The target is a thioesterase superfamily protein from Kangiellaceae.

Target sequence: MSDTQALTEFKQQFPVLLPITVAWGEMDAFQHVNNVSYIRYFESARIAYLEALGQEAKITSNTVGPILADIYTRYRRPVVYPDTLIVGTRISELEEFGFTMEYQAFSEQQQTVTTLGKSRIVMIDYSSNQKVALKDCVLDEILKLQPELGS

Starting minibinder sequence: MTKEEIKKAIEEFKEKHKDLFELAKKNNLSVSFPLDEGDGLPFIAHLYFPDGKLTREEVIKGAEIYQEIKDKYIKEVLIPANQ

Predicted complex (target, then binder):
């Protein structure tokens, strides 16, 4: 059947959405999704965003890609197997050599956002280990996907 | 529990597990416990290298330390506070 009202409203907030099925083996001692699993979920969602930019072609045809400068996570509600998390990603802030990415995990079981993430990403040339200005790699693609980030 | 009682419990928890919080600090992990968020597990974790690059291995190590802090916090602070 179709999405609930809550899920529909959540999906409208994000240009990229990745459904992730929670696995039984991802539970911690309290039967909640463990922290390492959330890091993997956000990593997958970050890659999905970059793929939506056409980043796949740049990754296979050049050496420019993202590195992680920090990760911030906030756990509002525990997630319990079985569940599906719809992970939304968006860029919230642009910088000369990178951007801040925000993540939200919407639990289908609970019908609400349970988990927030934020990371600073720096674009780098892996072959030279040098930063690459955003305008020289993915800025135009980002602005096509999220035009609101342009002034 | 009242906000003041929860705040006191968090401070006692941090002191009791001071060595674990020092381990977190050595691994560039900051953990905080925001009050009044209305969530069952209002944890904030921040892992970073100023001027550096976080490797996947470093992120996983930080997440494991954070998991240990989270497990103890649930057992020693959150569960008792709800009784």
């Amino acid at each position: 059947m179709s999405d609930t009202q809550a899920l529909t409203e959540f999906k409208q907030q994000f240009p990229v959405l990745l459904p992730i099925t929670v696995a039984w083996g991802e539970m911690d001692a309290f039967q909640h999704v463990n922290n390492v699993s959330y890091i993997r979920y956000f990593e997958s969602a970050r890659i999905a965003y970059l793929e939506a930019l056409g980043q796949e072609a740049k990754i296979t045809s050049n050496t420019v890609g993202p590195i992680l400068a920090d990760i911030y996570t906030r756990y509002r509600r525990p997630v319990v197997y079985p569940d599906t998390l719809i992970v939304g990603t968006r860029i919230s802030e642009l910088e000369e050599f990178g951007f801040t990415m925000e993540y939200q995990a919407f639990s289908e079981q609970q019908q609400t956002v349970t988990t927030l993430g934020k990371s600073r990403i720096v674009m780098i040339d892996y072959s030279s280990n040098q930063k690459v200005a955003l305008k020289d790699c993915v800025l135009d693609e980002i602005l096509k996907l999220q035009p609101e980030l342009g002034s | 529990m009242t906000k003041e009682e929860i705040k006191k419990a968090i401070e006692e928890f941090k002191e009791k597990h001071k060595d674990l919080f020092e381990l977190a600090k050595k691994n560039n992990l900051s953990v905080s416990f925001p009050l009044d968020e209305g969530d069952g597990l209002p944890f904030i974790a921040h892992l970073y290298f100023p001027d550096g690059k976080l490797t996947r291995e470093e992120v996983i190590k930080g997440a494991e330390i954070y998991q240990e802090i989270k497990d103890k916090y649930i057992k020693e602070v959150l569960i008792p506070a709800n009784q």

Nothing here has been measured: the structures and all effects on binding are computed predictions.

The first design makes the substitution A45->S in the binder's second strand, where the alanine shares a backbone hydrogen bond with target T73. A45->S is predicted to leave binding essentially unchanged. The serine holds no consistent contact with the target, so the contacts do not explain why it is tolerated. The starting sequence remains the best design so far.

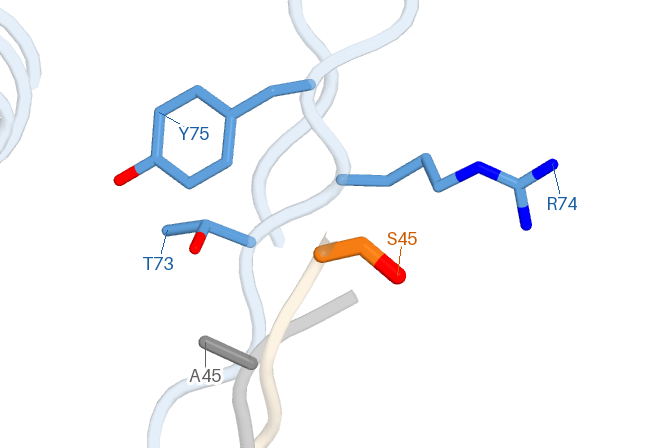
A45->S near target T73, R74 and Y75, with the old binder overlaid on the new pose, the old side chain gray, the new one orange and target residues blue. Dashes in these pictures mark polar contacts in a single prediction; only those that persist from model to model count as bonds in the text.

L41->E + K53->R changes two binder loop residues, which rest against target Y75 and I67 respectively. With this pair, the predicted affinity stays about where it was. E41 lies against target P78 instead, R53 keeps the contact with I67, and binder A63 loses target N35. These loop positions appear to allow some variation, but neither substitution is kept.

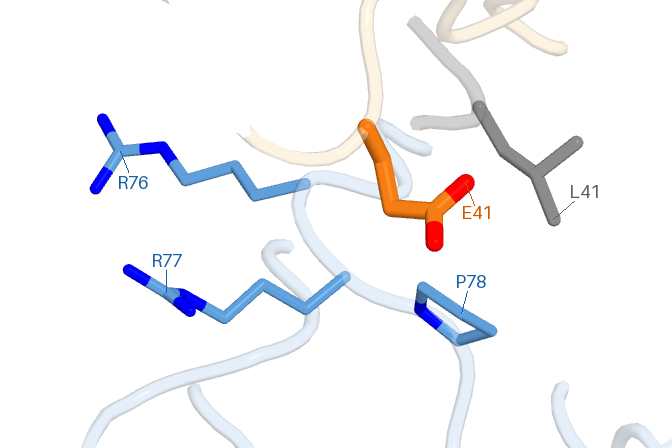
L41->E with target R76, R77 and P78, the old binder superposed on the new pose.

D39->A + D71->G removes two binder carboxylates. Loop residue D39 leans on target R76, while D71, in the second helix, touches target F30 and sits near the like charge of target D28. This variant is modelled as no different in binding from the best design so far, and is set aside. A39 has no lasting contact, and G71 only grazes F30. Any relief of repulsion may be offset by lost packing.

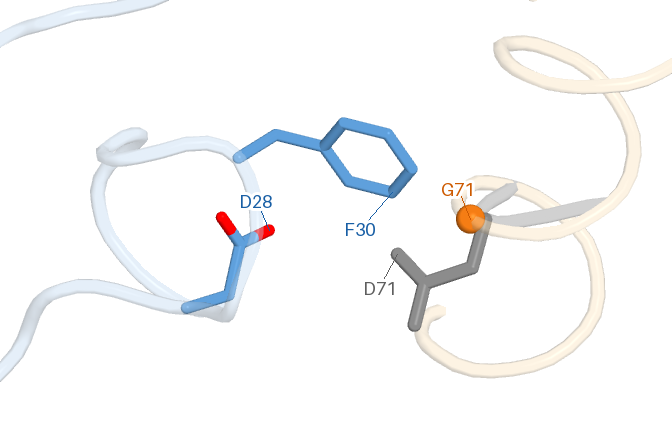
D71->G with target D28 and F30.

L54->M alters a binder loop residue that hydrogen-bonds to target L68 through the backbone and packs against L68, A69 and D70. The substitution leaves predicted binding much the same. Methionine gives up the packing but retains the hydrogen bond, which suggests that the main chain matters more here than the exact fit of the side chain. Leucine stays.

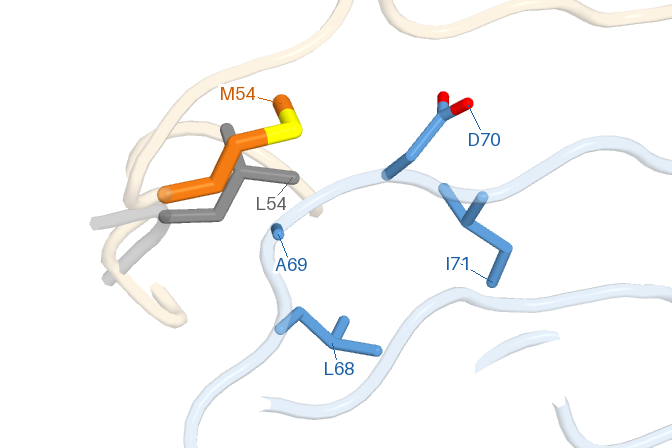
L54->M beside target L68, A69, D70 and I71.

In L41->P + Y48->K, the binder's loop leucine starts against target Y75, and its second-strand tyrosine brushes target A69 and D70. With both substitutions, the computed affinity holds about level. P41 has no steady partner, while K48 settles against D70 and binder I60 picks up target V36. Gains and losses may cancel, and the pair is not carried forward.

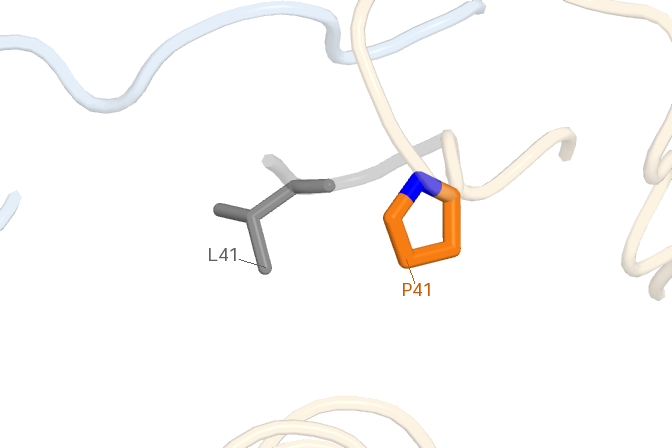
L41->P, with the old binder overlaid on the new pose and no target residue near enough to draw.

D39->Q neutralizes the binder loop aspartate that lies against target R76. The variant is predicted to bind about as well as the best design so far. Glutamine finds no regular contact, and binder H46 loses its hydrogen bond to target D70. Taken with the earlier alanine, this suggests that the charge at position 39 contributes little. The starting sequence still stands.

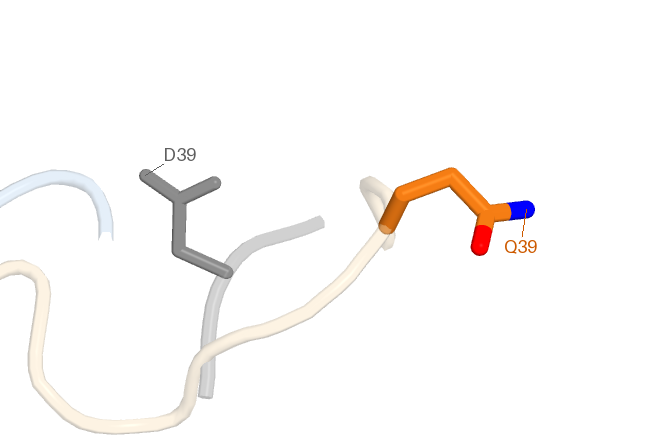
D39->Q, with the old binder superposed on the new pose and no target residue within drawing range.

I44->E puts an acid in the binder's second strand, where the isoleucine lies across target Y72 and R74. I44->E strengthens predicted binding. The glutamate forms a salt bridge with R74 and packs against both R74 and R76. Binder E37 gives up its own bridge to R74, and binder H46 shifts from target D70 to Y72. An acid probably suits this arginine-rich patch better than a hydrocarbon does. This becomes the best design so far.

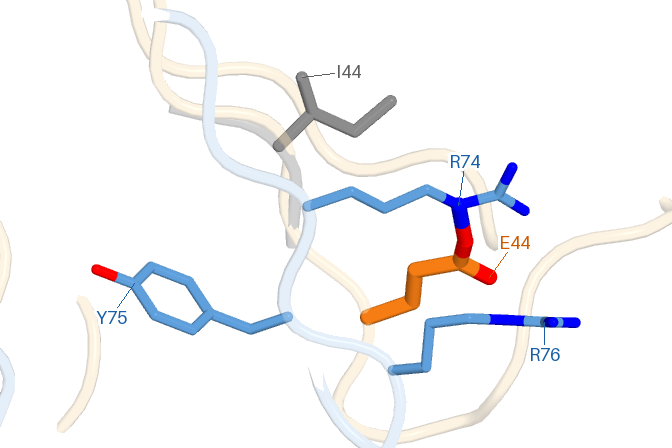
I44->E with target R74, Y75 and R76, the old binder overlaid on the new pose.

On that background, P50->A + E64->D changes two lightly engaged binder residues: a loop proline skimming target A69 and D70, and a second-helix glutamate skimming target V36. With this pair, the predicted affinity falls sharply, and the binder can no longer be placed reliably on the target. Losing proline may loosen the loop, and aspartate favors helices less than glutamate does, but the two effects cannot be separated. Both substitutions are dropped.

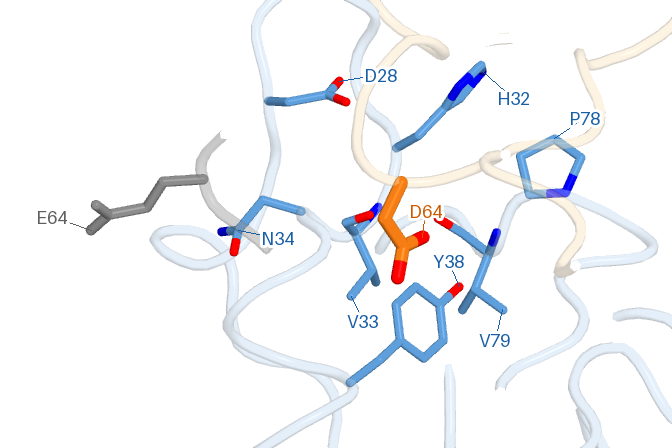
E64->D, with the variant laid onto the earlier design's pose and target D28, H32, V33, N34, Y38, P78 and V79 drawn.

D51->Y replaces a binder loop aspartate that forms a salt bridge with target R120 while sitting close to target D70. The variant is predicted to be a much weaker binder than the best design so far. Tyrosine makes only glancing contact with target A69. The lost bridge presumably outweighs any relief from moving a negative charge away from D70, and the aspartate is retained.

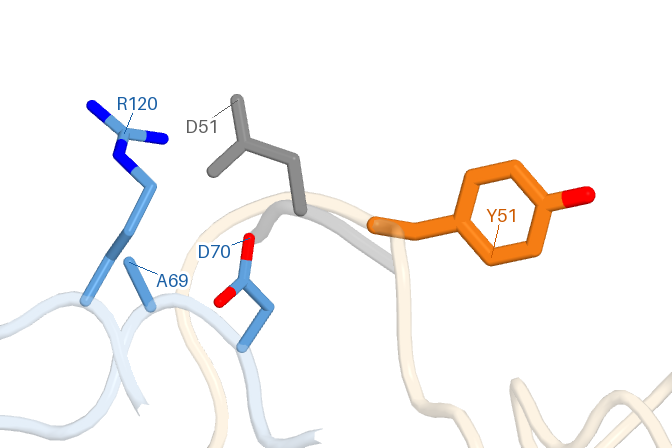
D51->Y with target A69, D70 and R120.

Q67->T shortens a residue in the binder's second helix. The glutamine hydrogen-bonds to target D28 and the backbone of N35, and packs against both as well as N34. Q67->T weakens modelled binding. Threonine scarcely reaches N35, and binder R56 also loses its packing against target E43. A short, branched side chain probably cannot span the gap that the long amide bridges, so glutamine stays.

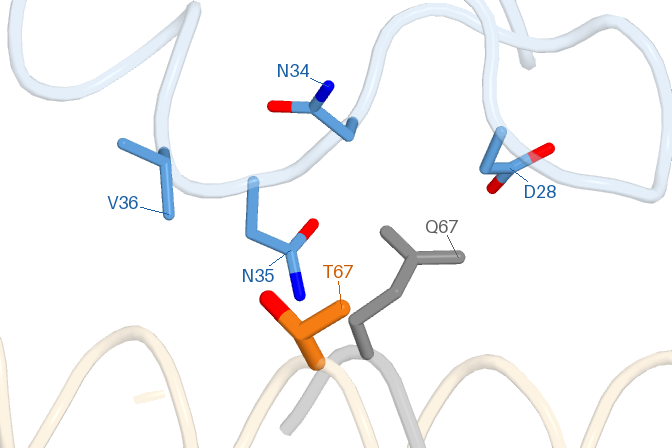
Q67->T among target D28, N34, N35 and V36.

E44->L + E64->W replaces two binder glutamates, the first engaging target R74 and R76, the second just reaching target V36. With these substitutions, the expected affinity falls. L44 has no salt bridge and only brushes target Y75, although W64 does pack against V36. Losing the acid at 44 is the likelier cause, given the earlier comparison with isoleucine, but the tryptophan could contribute. Neither is kept.

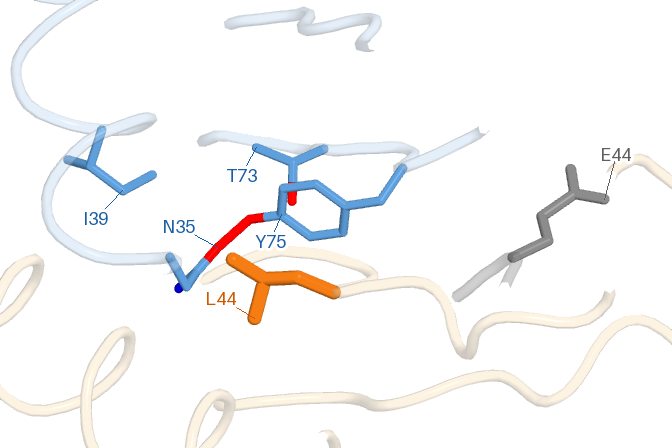
E44->L with target N35, I39, T73 and Y75, the old binder superposed on the new pose.

A45->L enlarges the binder's strand alanine, whose backbone pairs with target Y75 in the model of the best design so far. This variant is computed to be a weaker binder and is not adopted. The leucine backbone bonds to target T73 instead. Since serine was tolerated, bulk is a plausible problem, perhaps because it alters how the two strands sit together.

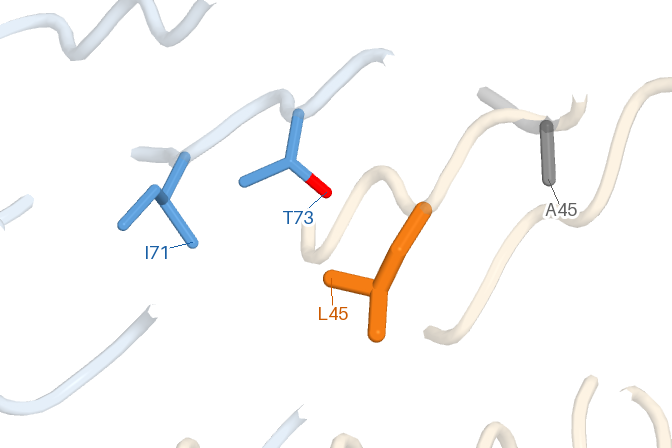
A45->L with target I71 and T73, the old binder overlaid on the new pose.

K70->Y exchanges a lysine in the binder's second helix that forms a salt bridge with target D28. The substitution is predicted to weaken binding. The ring lies loosely near target D28, H32, N35 and P78, apparently without replacing what the charge pair supplied. Binder E37 regains its bridge to target R74, but that does not make up the difference, and lysine is retained.

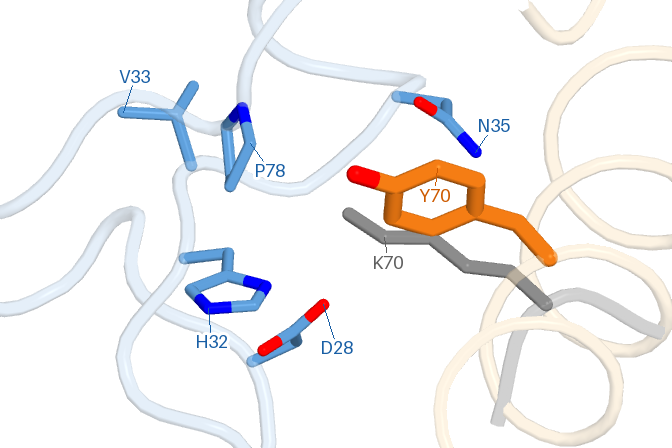
K70->Y near target D28, H32, V33, N35 and P78.

E44->K + D71->S reverses the binder charge paired with target R74 and removes the helix aspartate beside target D28 and F30. With this combination, the predicted affinity drops steeply. K44 hydrogen-bonds to target Y72 and packs against Y72 and R74, but sets a positive charge next to the arginine, while S71 hardly meets F30. Repulsion at 44 is the natural reading, though the serine is not tested alone. The pair is discarded.

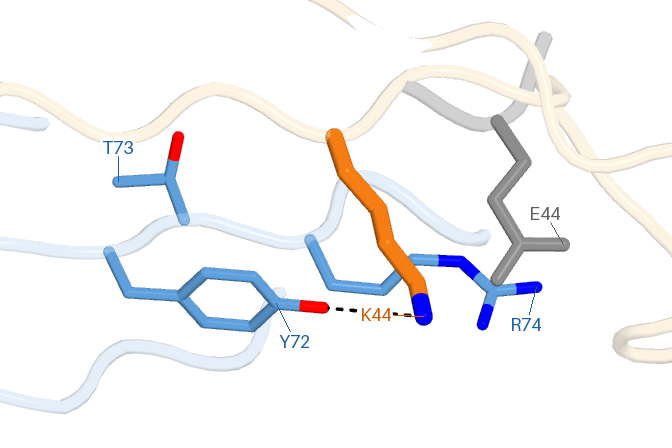
E44->K with target Y72, T73 and R74, the old binder superposed on the new pose.

Y66->S + D71->L changes two residues of the binder's second helix: the tyrosine lying against target N35 and Y75, and that same aspartate by D28 and F30. The variant is predicted to be a much stronger binder than the best design so far. S66 hydrogen-bonds to N35, and L71 packs against D28 and F30. Along the strand, binder F43 gains packing on Y75 and binder H46 recovers its hydrogen bond to target D70.

Leucine plausibly removes the repulsion while offering F30 a nonpolar surface that glycine and serine lack, and the smaller residue at 66 may let the strand settle. The credit belongs to the pair, and both join E44 in the best design so far.

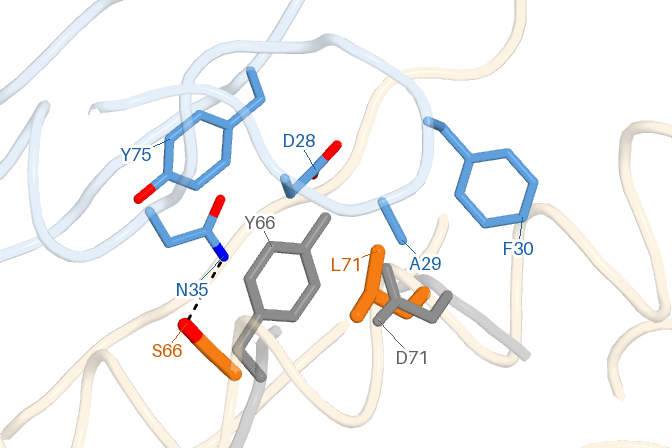
Y66->S + D71->L with target D28, A29, F30, N35 and Y75.

L47->V + F49->T alters the binder's second strand. L47 packs against target I71 and pairs with its backbone, while F49 makes a backbone hydrogen bond with target A69. Together the substitutions strengthen predicted binding. V47 keeps the hydrogen bond, binder V59 takes over the packing on I71, and T49 only skims A69. The contacts alone do not explain the gain, although both new residues are beta-branched and may stabilize the strand. Both are carried forward.

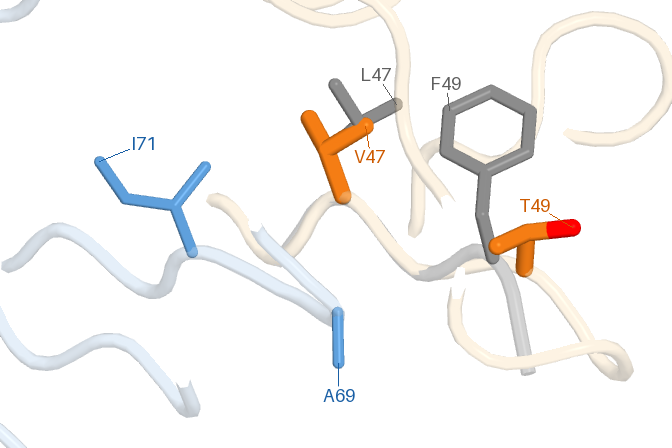
L47->V + F49->T with target A69 and I71.

I60->Q puts a polar side chain in the binder's second helix, where isoleucine rests on target V36. With I60->Q, the modelled affinity stays roughly where it was. Glutamine touches V36 only lightly, so close packing from this position seems dispensable. Isoleucine remains in place.

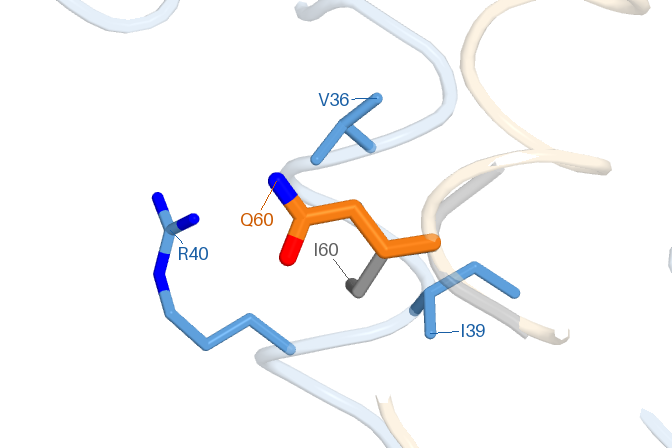
I60->Q with target V36, I39 and R40.

V47->L + I60->L restores leucine at the binder strand position paired with target I71 and reshapes the helix residue on target V36. In predicted binding, this variant is about level with the best design so far. L47 regains packing on I71 as binder V59 loses it, L60 grazes target V36, I39 and R40, and binder A63 gains I39. This looks like an even exchange, and it cautions against crediting valine alone for the earlier gain. The pair is not kept.

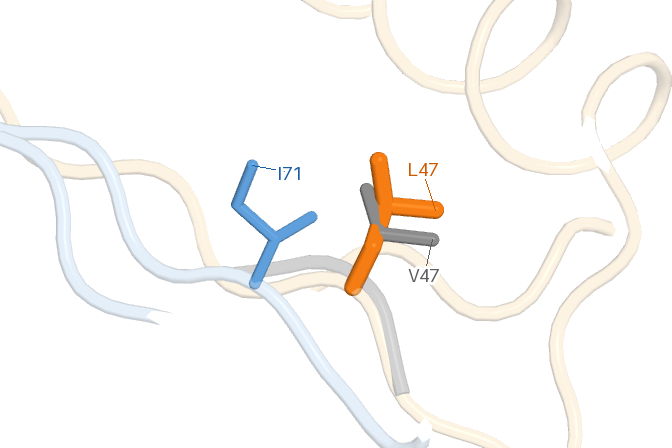
V47->L beside target I71.

I79->A trims a residue late in the binder's second helix that lies against target F30. The substitution leaves computed binding essentially unchanged and is not adopted. Alanine makes no persistent contact, but binder L71 and I74 also cover F30 and may be sufficient.

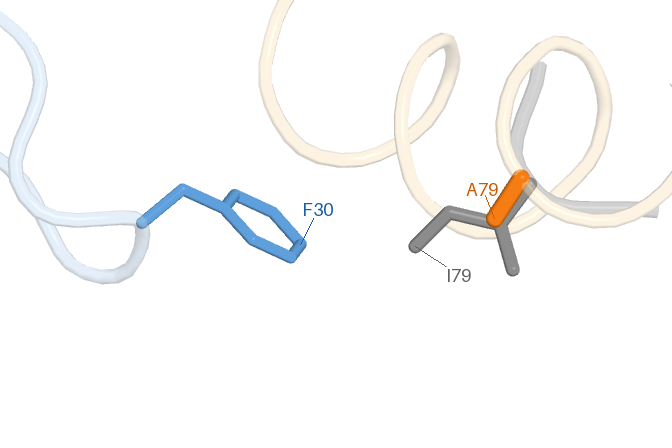
I79->A with target F30.

The best design overall carries I44->E + L47->V + F49->T + Y66->S + D71->L. It is predicted to bind far more strongly than the start, with a confidently modelled interface.

Final sequence: MTKEEIKKAIEEFKEKHKDLFELAKKNNLSVSFPLDEGDGLPFEAHVYTPDGKLTREEVIKGAEISQEIKLKYIKEVLIPANQ

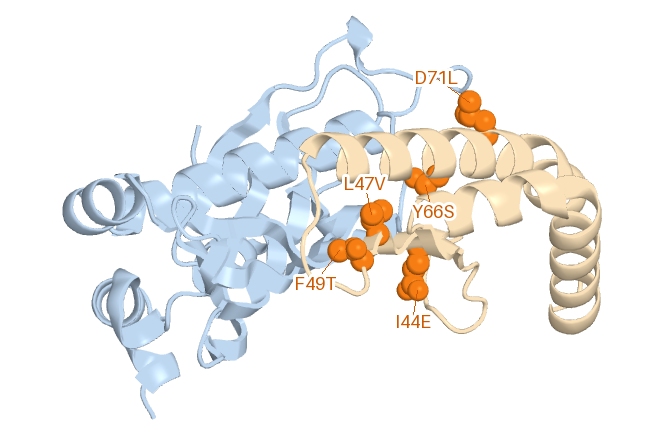
The whole final complex, with the target pale blue, the binder pale orange and side chains that differ from the start as orange spheres.

The predictions favor a binder that pairs with the target's strand from L68 to Y75. The backbones of binder F43, A45, V47 and L54 bond to target Y75, T73, I71 and L68 respectively. Along this stretch, the preference is for a small side chain at binder position 45, valine and threonine together at 47 and 49, and glutamate at 44 facing target R74. That glutamate is the only gain isolated by a single substitution. Aspartate is also favored over tyrosine at binder position 51, although its bridge to target R120 is not among the final contacts.

On the binder's second helix, the models favor polar groups toward target D28 and N35, supplied by glutamine at 67 and lysine at 70, and nonpolar side chains at 71 and 74 over target F30. Serine at 66 together with leucine at 71 gives the largest predicted gain. Binder positions 39, 41, 48, 53, 54, 60 and 79 tolerate the substitutions tried. The predictions argue against a positive or hydrophobic residue at 44, bulk at 45, a short side chain at 67, an aromatic ring in place of the charge at 51 or 70, and combining alanine at 50 with aspartate at 64.